The target is an ABM domain-containing protein from Sphingomonadales.

Target sequence: MADKGFAVLYRWTIEPGHETQFVERWKETTGELRDLHGGLGSCLTREAGGDYVAFARWPSREVRDRAMEQRVTSERPAYVLSFTQTELAVETDMLVPVKGKD

Starting antibody Fv, with heavy and light chains each numbered sequentially: VH: QVQLVQSGAEVRKPGASVTVSCKTSGYTITNHYMVWVRQAPGQGLEWMGVISKSGTFTYFAQKFKGRVTLTRDTSTSTVFMELSSLRSDDTAIYYCARRRGKYDSSSDDDLRGFWGQGTLVTVSS VL: DIVMTQSPLSLPVTPGEAASISCRSSQSLLLNEDRNQLDWYLQKPGQSPQLLIYLGSNRYTGVPHRFSGSGSGTEFTLKISRVEAEDVGVYYCMQSFPLDTFGQGTKVEIK

Here is the predicted structure of the unmutated complex.
């Protein structure tokens, strides 16, 4: 069911004291995926236990897979203590669009 | 005025590496992406890859991944493309070109209008 | 991967004639109902490519009005209303988002 879209759920555990570094790198990566690779954006959240969780939207698995194939992976920063991702097919989308900047 | 000036022609043997430079002027190099495109003799244009605005991330077409490195030096406003493990079919003219991001509001009309002059790389035994 | 297919691949023209070049993409270039992510370039003999049309139909700075782009989604056309000798070269369409994919090129020559 690729016509409804594709999403990825991310979770990170970040070494205390490195939150700003993590968020800035996350913003740069997310911006590039939107700017160059067809990404539909992401929302970075933080749960009560301190882990970061992000929900990222893509037009399709194929668009995301191409982006990841093209990307040169660097070593994960040492401050990322754990990382997981879950690939999701979008069943229904009822999000209210967030107003853009401007 | 925006200019992209590339280094001169190179000749290499198979198995060697080559670096092509692209020196920019007339804009701040960290505000735009830079793409690399090549053109083998008698062939069309082929996208190779791109370096991010910060220079931290690079992205390549699959056929070049593992053989191409893009770096930059902000103090000289220069981007470098290194191609390793050269083969004779890497003989081509290599171009740098400035690229906007889709959501760069100030550059909606300022697309890939700025290209370097091209650098011929010849790979022969 | 997206495939960009141009036709014709060779286009001999008489000066003053109109010319029309087609570009077809294997997927829509209106990704999520945004602007058409399709550019047109001309590469004159011995020169770097030069941008003619961006986002399907917008003329780049300094491009003569005899050049026009049209189409949407998967089908695009570049038209030259009256070909001049300086218009010879190879014309490329390019998918500009997600990252760049060129068509094969259309060689325009004076016959």
């Amino acid at each position: 069911m690729a016509d409804k879209g594709f999403a990825v759920l991310y979770r990170w555990t970040i070494e205390p004291g490195h939150e700003t570094q993590f968020v800035e790198r996350w913003k740069e990566t997310t911006g590039e995926l939107r700017d160059l690779h067809g990404g539909l954006g992401s929302c970075l959240t933080r749960e009560a236990g301190g882990d970061y969780v992000a929900f990222a939207r893509w037009p399709s698995r194929e668009v995301r897979d191409r982006a990841m194939e093209q990307r040169v992976t660097s070593e994960r920063p040492a401050y990322v203590l754990s990382f997981t991702q879950t690939e999701l097919a979008v069943e229904t989308d009822m999000l209210v669009p967030v107003k853009g900047k401007d | 005025q925006v200019q992209l000036v590339q280094s001169g022609a190179e000749v290499r043997k198979p198995g060697a590496s080559v670096t092509v430079s692209c020196k920019t002027s007339g804009y701040t190099i960290t505000n735009h992406y830079m793409v690399w495109v090549r053109q083998a003799p008698g062939q069309g244009l082929e996208w190779m890859g791109v370096i991010s605005k910060s220079g931290t991330f690079t992205y390549f077409a699959q056929k070049f991944k593992g053989r191409v490195t893009l770096t930059r030096d902000t103090s000289t406003s220069t981007v470098f493309m290194e191609l390793s493990s050269l083969r004779s079919d890497d003989t081509a003219i290599y171009y740098c070109a400035r690229r906007r991001g889709k959501y760069d509001s100030s550059s909606d009309d300022d697309l890939r209008g700025f290209w370097g002059q091209g650098t011929l790389v010849t790979v022969s035994s | 991967d997206i495939v960009m297919t141009q036709s014709p691949l060779s286009l001999p023209v008489t000066p003053g004639e109109a010319a029309s070049i087609s570009c077809r993409s294997s997927q829509s270039l209106l990704l999520n109902e945004d602007r058409n992510q399709l550019d047109w370039y001309l590469q004159k003999p011995g020169q770097s490519p030069q941008l003619l049309i961006y986002l399907g139909s917008n003329r780049y700075t300094g491009v003569p009005h005899r050049f026009s782009g049209s189409g949407s989604g998967t089908e695009f056309t570049l038209k030259i209303s009256r070909v001049e000798a300086e218009d010879v070269g190879v014309y490329y369409c390019m998918q500009s988002f997600p990252l760049d994919t060129f068509g094969q090129g259309t060689k325009v020559e004076i016959k």

All structures and effects on binding described here are computed predictions, and none comes from experiment.

## Mutant 1: heavy 33 and light 31

Evaluating heavy Y33->R with light L31->F suggests poorer binding to the target. In the starting design, heavy Y33 of CDR-H1 hydrogen-bonds to target D35 and lies against D35 and L36, while light L31 of CDR-L1 touches target P59. The mutant cannot be placed reliably, so neither replacement can be judged separately. The starting sequence remains the working design.

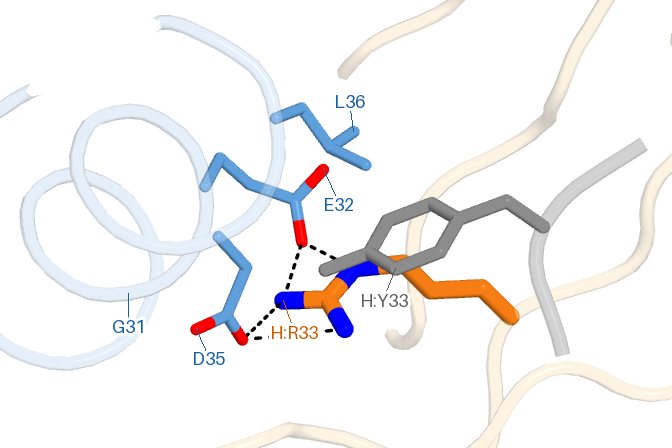
Heavy Y33->R near target D35 and L36, with the old side chain gray, the new one orange and target residues blue. In every panel, a dashed line is a polar contact in that particular model; the text counts only contacts that most of the models share.

## Mutant 2: heavy 52

Predicted binding after heavy S52->K is far weaker, and the mutation is dropped. This CDR-H2 serine hydrogen-bonds to target E32, on a helix, and sits close against it. Lysine offers a complementary charge but yields no dependable model of the complex, perhaps because it is too long for the space.

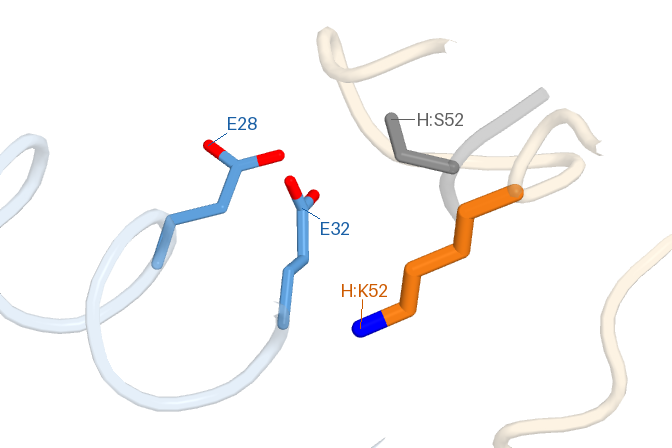
Heavy S52->K laid onto the earlier design's pose, beside target E28 and E32.

## Mutant 3: heavy 56 and 102

With heavy T56->R and K102->N, the binder is predicted to grip the target better. Heavy T56 in CDR-H2 only grazes target R25 and E28, whereas arginine forms a salt bridge with E28 and rests against R25 despite their like charges. In CDR-H3, heavy N102 keeps the lysine's backbone pairing with target D35 and adds a hydrogen bond to that residue's backbone. Heavy K53 also gains a salt bridge with D35. Either mutation may be responsible, and both enter the working design.

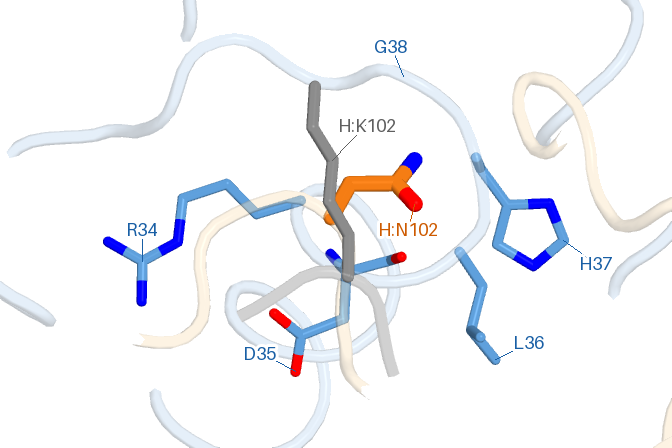
Heavy K102->N beside target R34, D35, L36, H37 and G38.

## Mutant 4: heavy 29 and light 100

Once heavy I29->S and light D100->F are introduced, binding is expected to decrease relative to the working design. Neither original residue has a stable target contact, nor does the new serine in CDR-H1. Light F100 in CDR-L3 reaches target L36, but heavy R99 loses its contacts with L36 and the D35 backbone. The new hydrophobic contact may merely displace existing ones. Neither mutation is kept.

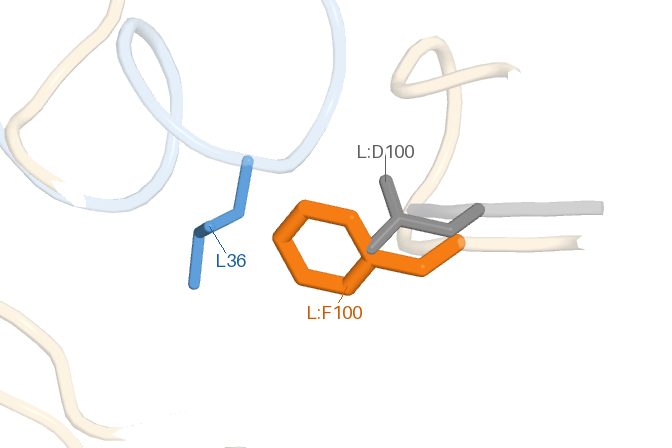
Light D100->F beside target L36.

## Mutant 5: heavy 56 and 57

For heavy R56->H with F57->Y, predicted affinity declines from that of the working design. Histidine scarcely reaches target E28, and the salt bridge disappears. The neighboring tyrosine lies against target E28 and E32 as phenylalanine does, with no new hydrogen bond. The lost charge pair is a plausible cause, and the mutant is set aside.

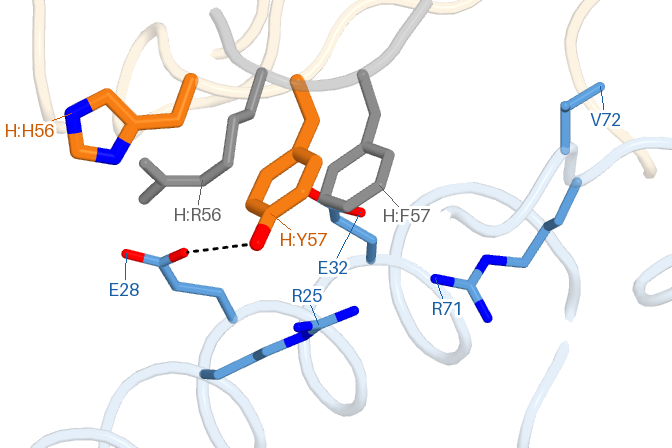
Heavy F57->Y and R56->H near target R25, E28 and E32.

## Mutant 6: heavy 54 and 56

Modelling heavy S54->P with R56->T suggests poorer binding. Proline in CDR-H2 touches target E28 but cannot supply the serine's hydrogen bond, and the restored threonine offers a hydrogen bond in place of the salt bridge. Heavy S52 also loses its bond to target E32. Both glutamates thus have fewer polar partners, which may explain the result. The working design stands.

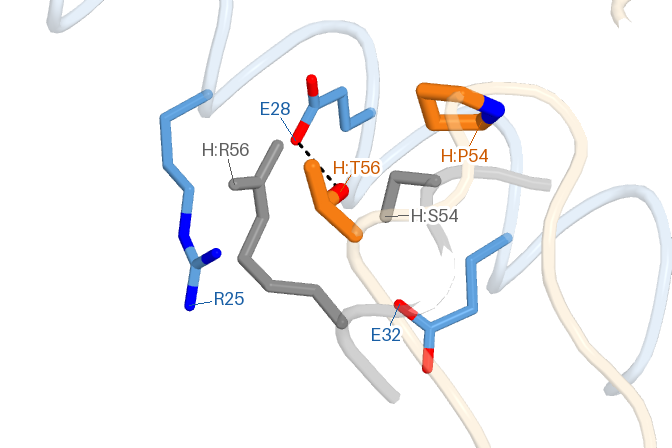
Heavy R56->T and S54->P near target R25, E28 and E32.

## Mutant 7: heavy 99

Binding after heavy R99->G is predicted to be much weaker. This CDR-H3 arginine hydrogen-bonds to the backbone of target D35 and leans on L36. With glycine, no reliable binding arrangement emerges. Removing the side chain probably costs both contacts and may loosen the loop, so arginine stays.

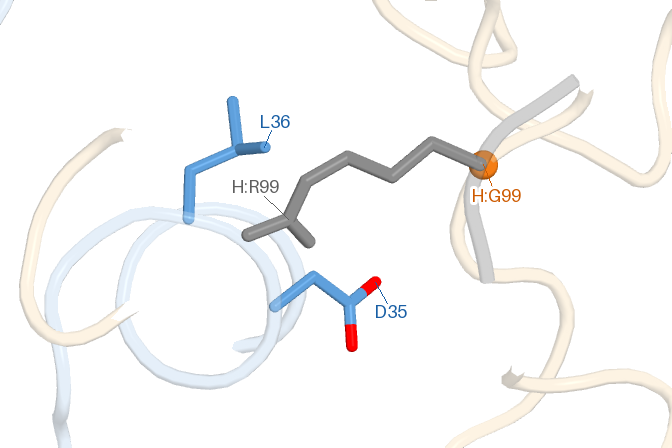
Heavy R99->G beside target D35 and L36.

## Mutant 8: heavy 54

With heavy S54->E, the binder is expected to grip the target less well. The serine's hydrogen bond to target E28 gives way to a marginal contact between two acidic side chains, which are likely to repel. Heavy Y103 gains contacts with target G39 and L40, apparently without compensating. Serine is retained.

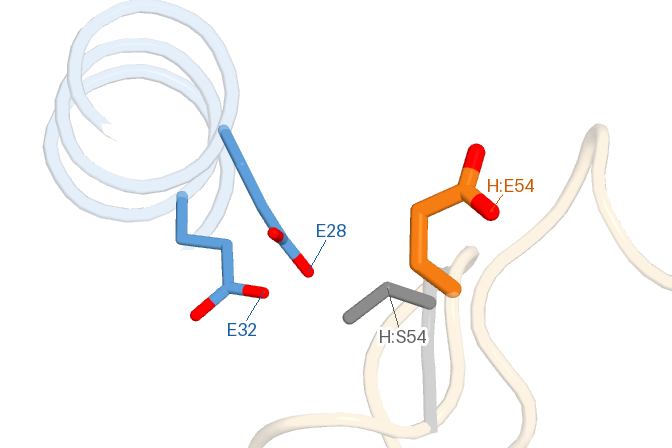
Heavy S54->E near target E28 and E32.

## Mutant 9: heavy 59

Once heavy Y59->W is made, binding is expected to fall below that of the working design. This CDR-H2 tyrosine hydrogen-bonds to target E32 and R71 while lying against L36, H37, Q70 and R71. Tryptophan preserves much of the packing and bonds to H37, but loses both original hydrogen bonds. The tyrosine hydroxyl appears more useful than a larger ring, and the mutation is discarded.

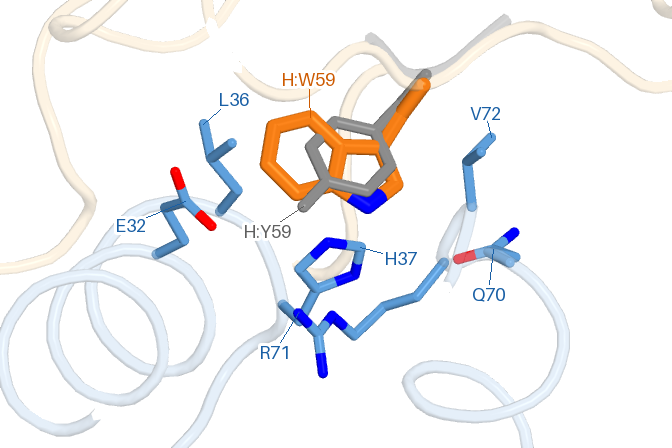
Heavy Y59->W among target E32, L36, H37, Q70 and R71.

## Mutant 10: heavy 57 and light 97

For heavy F57->V with light F97->Y, modelled affinity drops relative to the working design. Valine touches target E32 and R71 but leaves E28. In CDR-L3, light F97 contacts target G38, P59 and V63, of which tyrosine keeps only G38, perhaps because its hydroxyl suits this nonpolar patch poorly. Light Q27 also loses its hydrogen bond to target R66. The two effects cannot be separated, and neither mutation is kept.

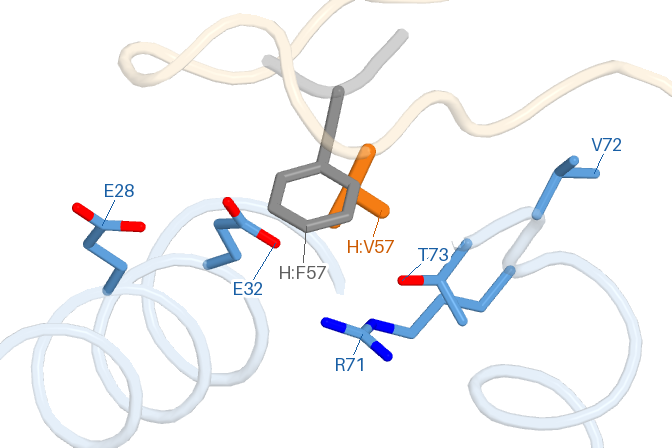
Heavy F57->V near target E28, E32 and R71.

## Mutant 11: heavy 52 and 56

Assessing heavy S52->I with R56->H suggests poorer binding. Isoleucine has no hydroxyl to offer target E32 and only brushes E32 and L36. Histidine hydrogen-bonds to target E28 here, but the salt bridge is again absent. Weaker polar pairing with the two glutamates is a likely explanation, and the working design is unchanged.

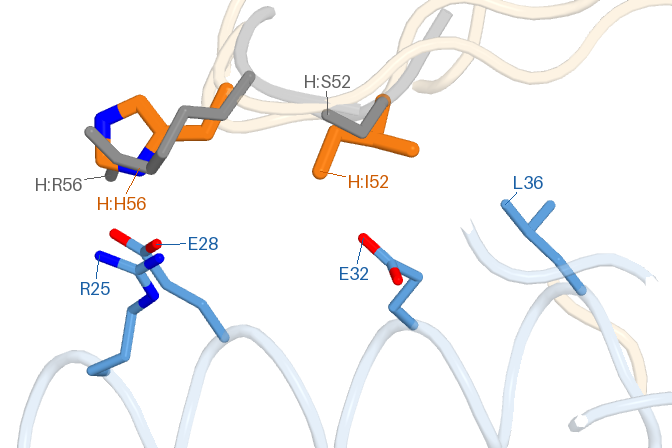
Heavy R56->H and S52->I near target R25, E28, E32 and L36.

## Mutant 12: heavy 56 and 103

Computed binding after heavy R56->L and Y103->S is far weaker. Leucine makes only a faint contact with target E28 and cannot pair with its charge. In CDR-H3, serine still touches target R34, as the much larger tyrosine does. The lost salt bridge may contribute, but the contacts do not account for so large a decline. Both mutations are dropped.

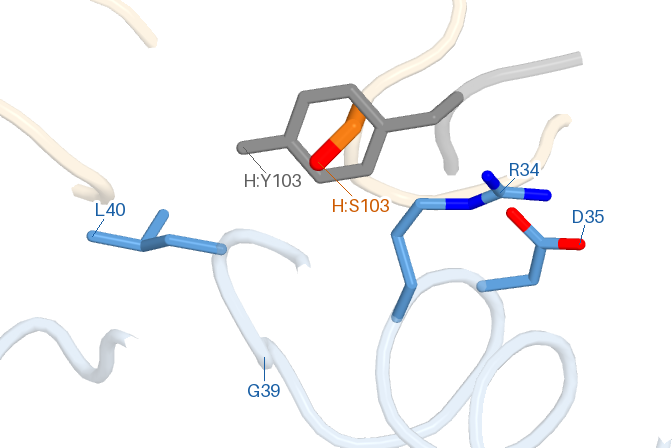
Heavy Y103->S near target R34, D35, G39 and L40.

## Mutant 13: heavy 33 and 57

With heavy Y33->F and F57->Y, the binder is predicted to hold the target less firmly. Heavy F33 still lies against target D35 and L36, but without a hydroxyl it loses the hydrogen bond to D35. Heavy Y57 again adds no bond. The missing hydroxyl is a reasonable suspect, although both mutants containing heavy Y57 have fared worse. Neither mutation is adopted.

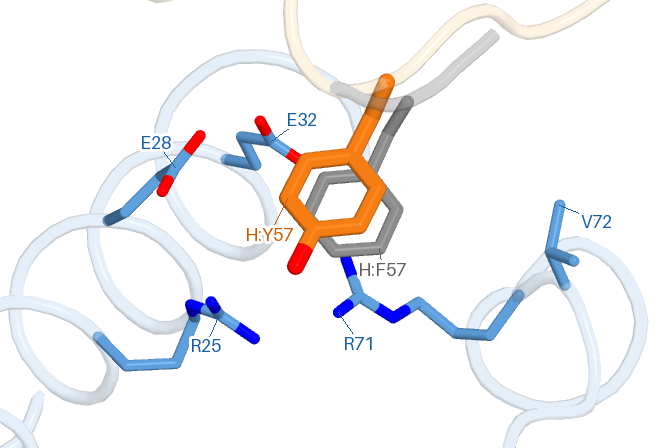
Heavy F57->Y near target E28, E32 and R71.

## Mutant 14: heavy 103 and light 98

Once heavy Y103->E and light P98->S are introduced, binding is expected to increase relative to the working design. Glutamate keeps the contact with target R34 and adds a backbone hydrogen bond to D35. Its charge may suit R34, though no salt bridge appears. In CDR-L3, serine trades the proline's contact with target H37 for a hydrogen bond to Q70, and light F97 gains a backbone pairing with target G38. The credit cannot be divided, and both mutations join the working design.

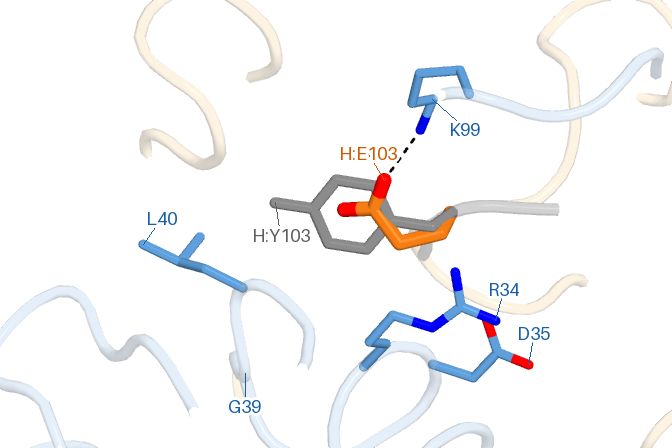
Heavy Y103->E near target R34, D35, G39 and L40.

## Mutant 15: heavy 56 and 57

For heavy R56->K with F57->W, predicted affinity is about that of the working design. Lysine retains the charge but hardly reaches target E28. Tryptophan leaves E28, keeps E32 and extends to target R71 and T73. This broader contact may offset the lost salt bridge, which is evidently not indispensable. The pair is not carried forward.

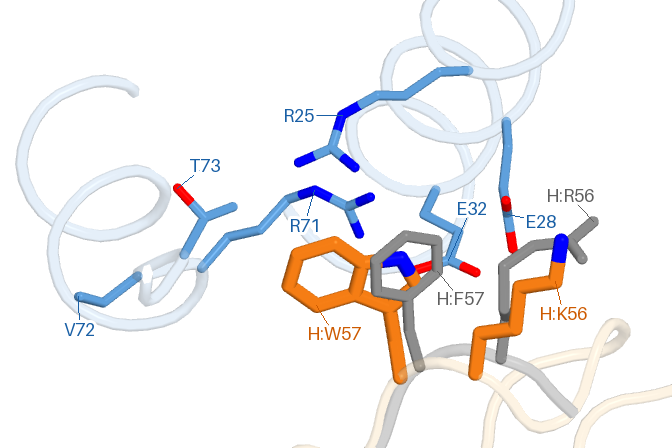
Heavy F57->W and R56->K near target E28, E32, R71 and T73.

## Mutant 16: heavy 57

Evaluating heavy F57->N suggests better binding to the target. Phenylalanine merely rests against target E28 and E32, whereas asparagine hydrogen-bonds to both. These glutamates lie one helical turn apart, and a compact amide seems placed to bridge them in a way that tyrosine, valine and tryptophan do not. The mutation stands alone, so the gain can be assigned to it, and it enters the working design.

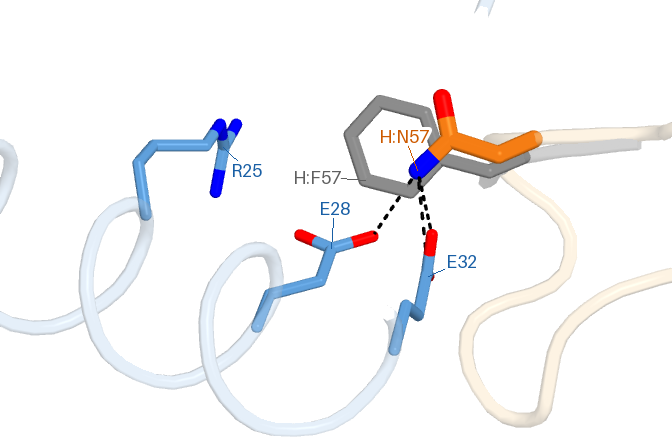
Heavy F57->N beside target R25, E28 and E32.

## Mutant 17: heavy 52 and light 100

Predicted binding after heavy S52->T and light D100->F is about the same. Threonine stays against target E32 without the serine's hydrogen bond. Light F100 again reaches target L36 while heavy R99 loses its contacts with L36 and D35. The new packing may balance these losses, although the contacts leave this uncertain. The working design is retained.

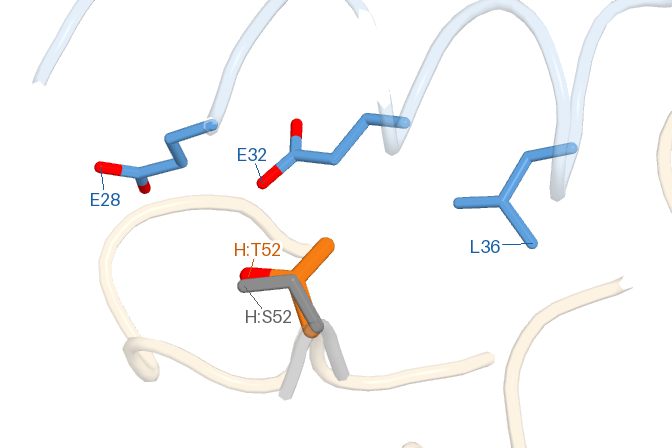
Heavy S52->T near target E28, E32 and L36.

## Mutant 18: heavy 52 and light 56

With heavy S52->T and light G56->A, the binder is expected to grip the target about equally well. Here threonine keeps both the packing and the hydrogen bond to target E32, suggesting that either small hydroxyl side chain can serve. Light 56 in CDR-L2 has no lasting target contact as glycine or alanine. Neither mutation is taken up.

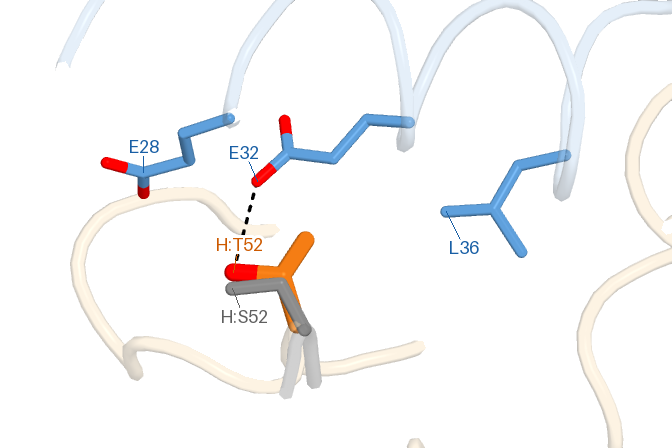
Heavy S52->T beside target E28, E32 and L36.

## The resulting design

The best design overall is mutant 16, which carries heavy T56->R, F57->N, K102->N and Y103->E with light P98->S. It is predicted to bind far better than the starting design, and its interface is modelled with confidence.

Final sequence: VH: QVQLVQSGAEVRKPGASVTVSCKTSGYTITNHYMVWVRQAPGQGLEWMGVISKSGRNTYFAQKFKGRVTLTRDTSTSTVFMELSSLRSDDTAIYYCARRRGNEDSSSDDDLRGFWGQGTLVTVSS VL: DIVMTQSPLSLPVTPGEAASISCRSSQSLLLNEDRNQLDWYLQKPGQSPQLLIYLGSNRYTGVPHRFSGSGSGTEFTLKISRVEAEDVGVYYCMQSFSLDTFGQGTKVEIK

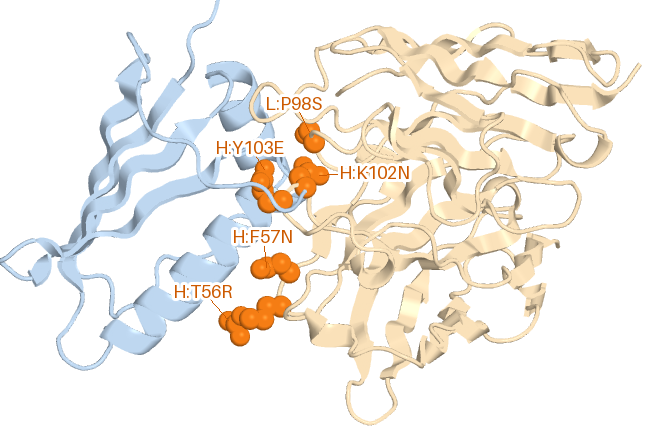
The final complex, with the target pale blue, the binder pale orange and side chains that differ from the start as orange spheres.

The predictions favor a binder that surrounds the acidic helix face of target E28, E32 and D35 with hydrogen-bond donors. In CDR-H2, this means serine or threonine at heavy 52, serine at heavy 54 and asparagine at heavy 57, with heavy K53 and R56 supplying salt bridges. Tyrosines at heavy 33 and 59 combine packing on target L36 with hydrogen bonds to the same helix. In CDR-H3, heavy R99 bonds to the backbone of target D35, as does heavy N102, and heavy E103 lies against target R34. On the light chain, F97 covers target G38 and V63, and S98 bonds to Q70. The support for heavy R56, N102 and E103 and for light S98 comes only from paired mutations.

The predictions argue most clearly against lysine at heavy 52 and glycine at heavy 99, followed by an acidic residue at heavy 54 and tryptophan at heavy 59. Paired mutations also caution against removing the hydroxyl at heavy 33 or the charge at heavy 56. Added aromatic bulk brings no predicted gain in these mutants, and the models instead favor polar side chains sized to reach their partners on the target.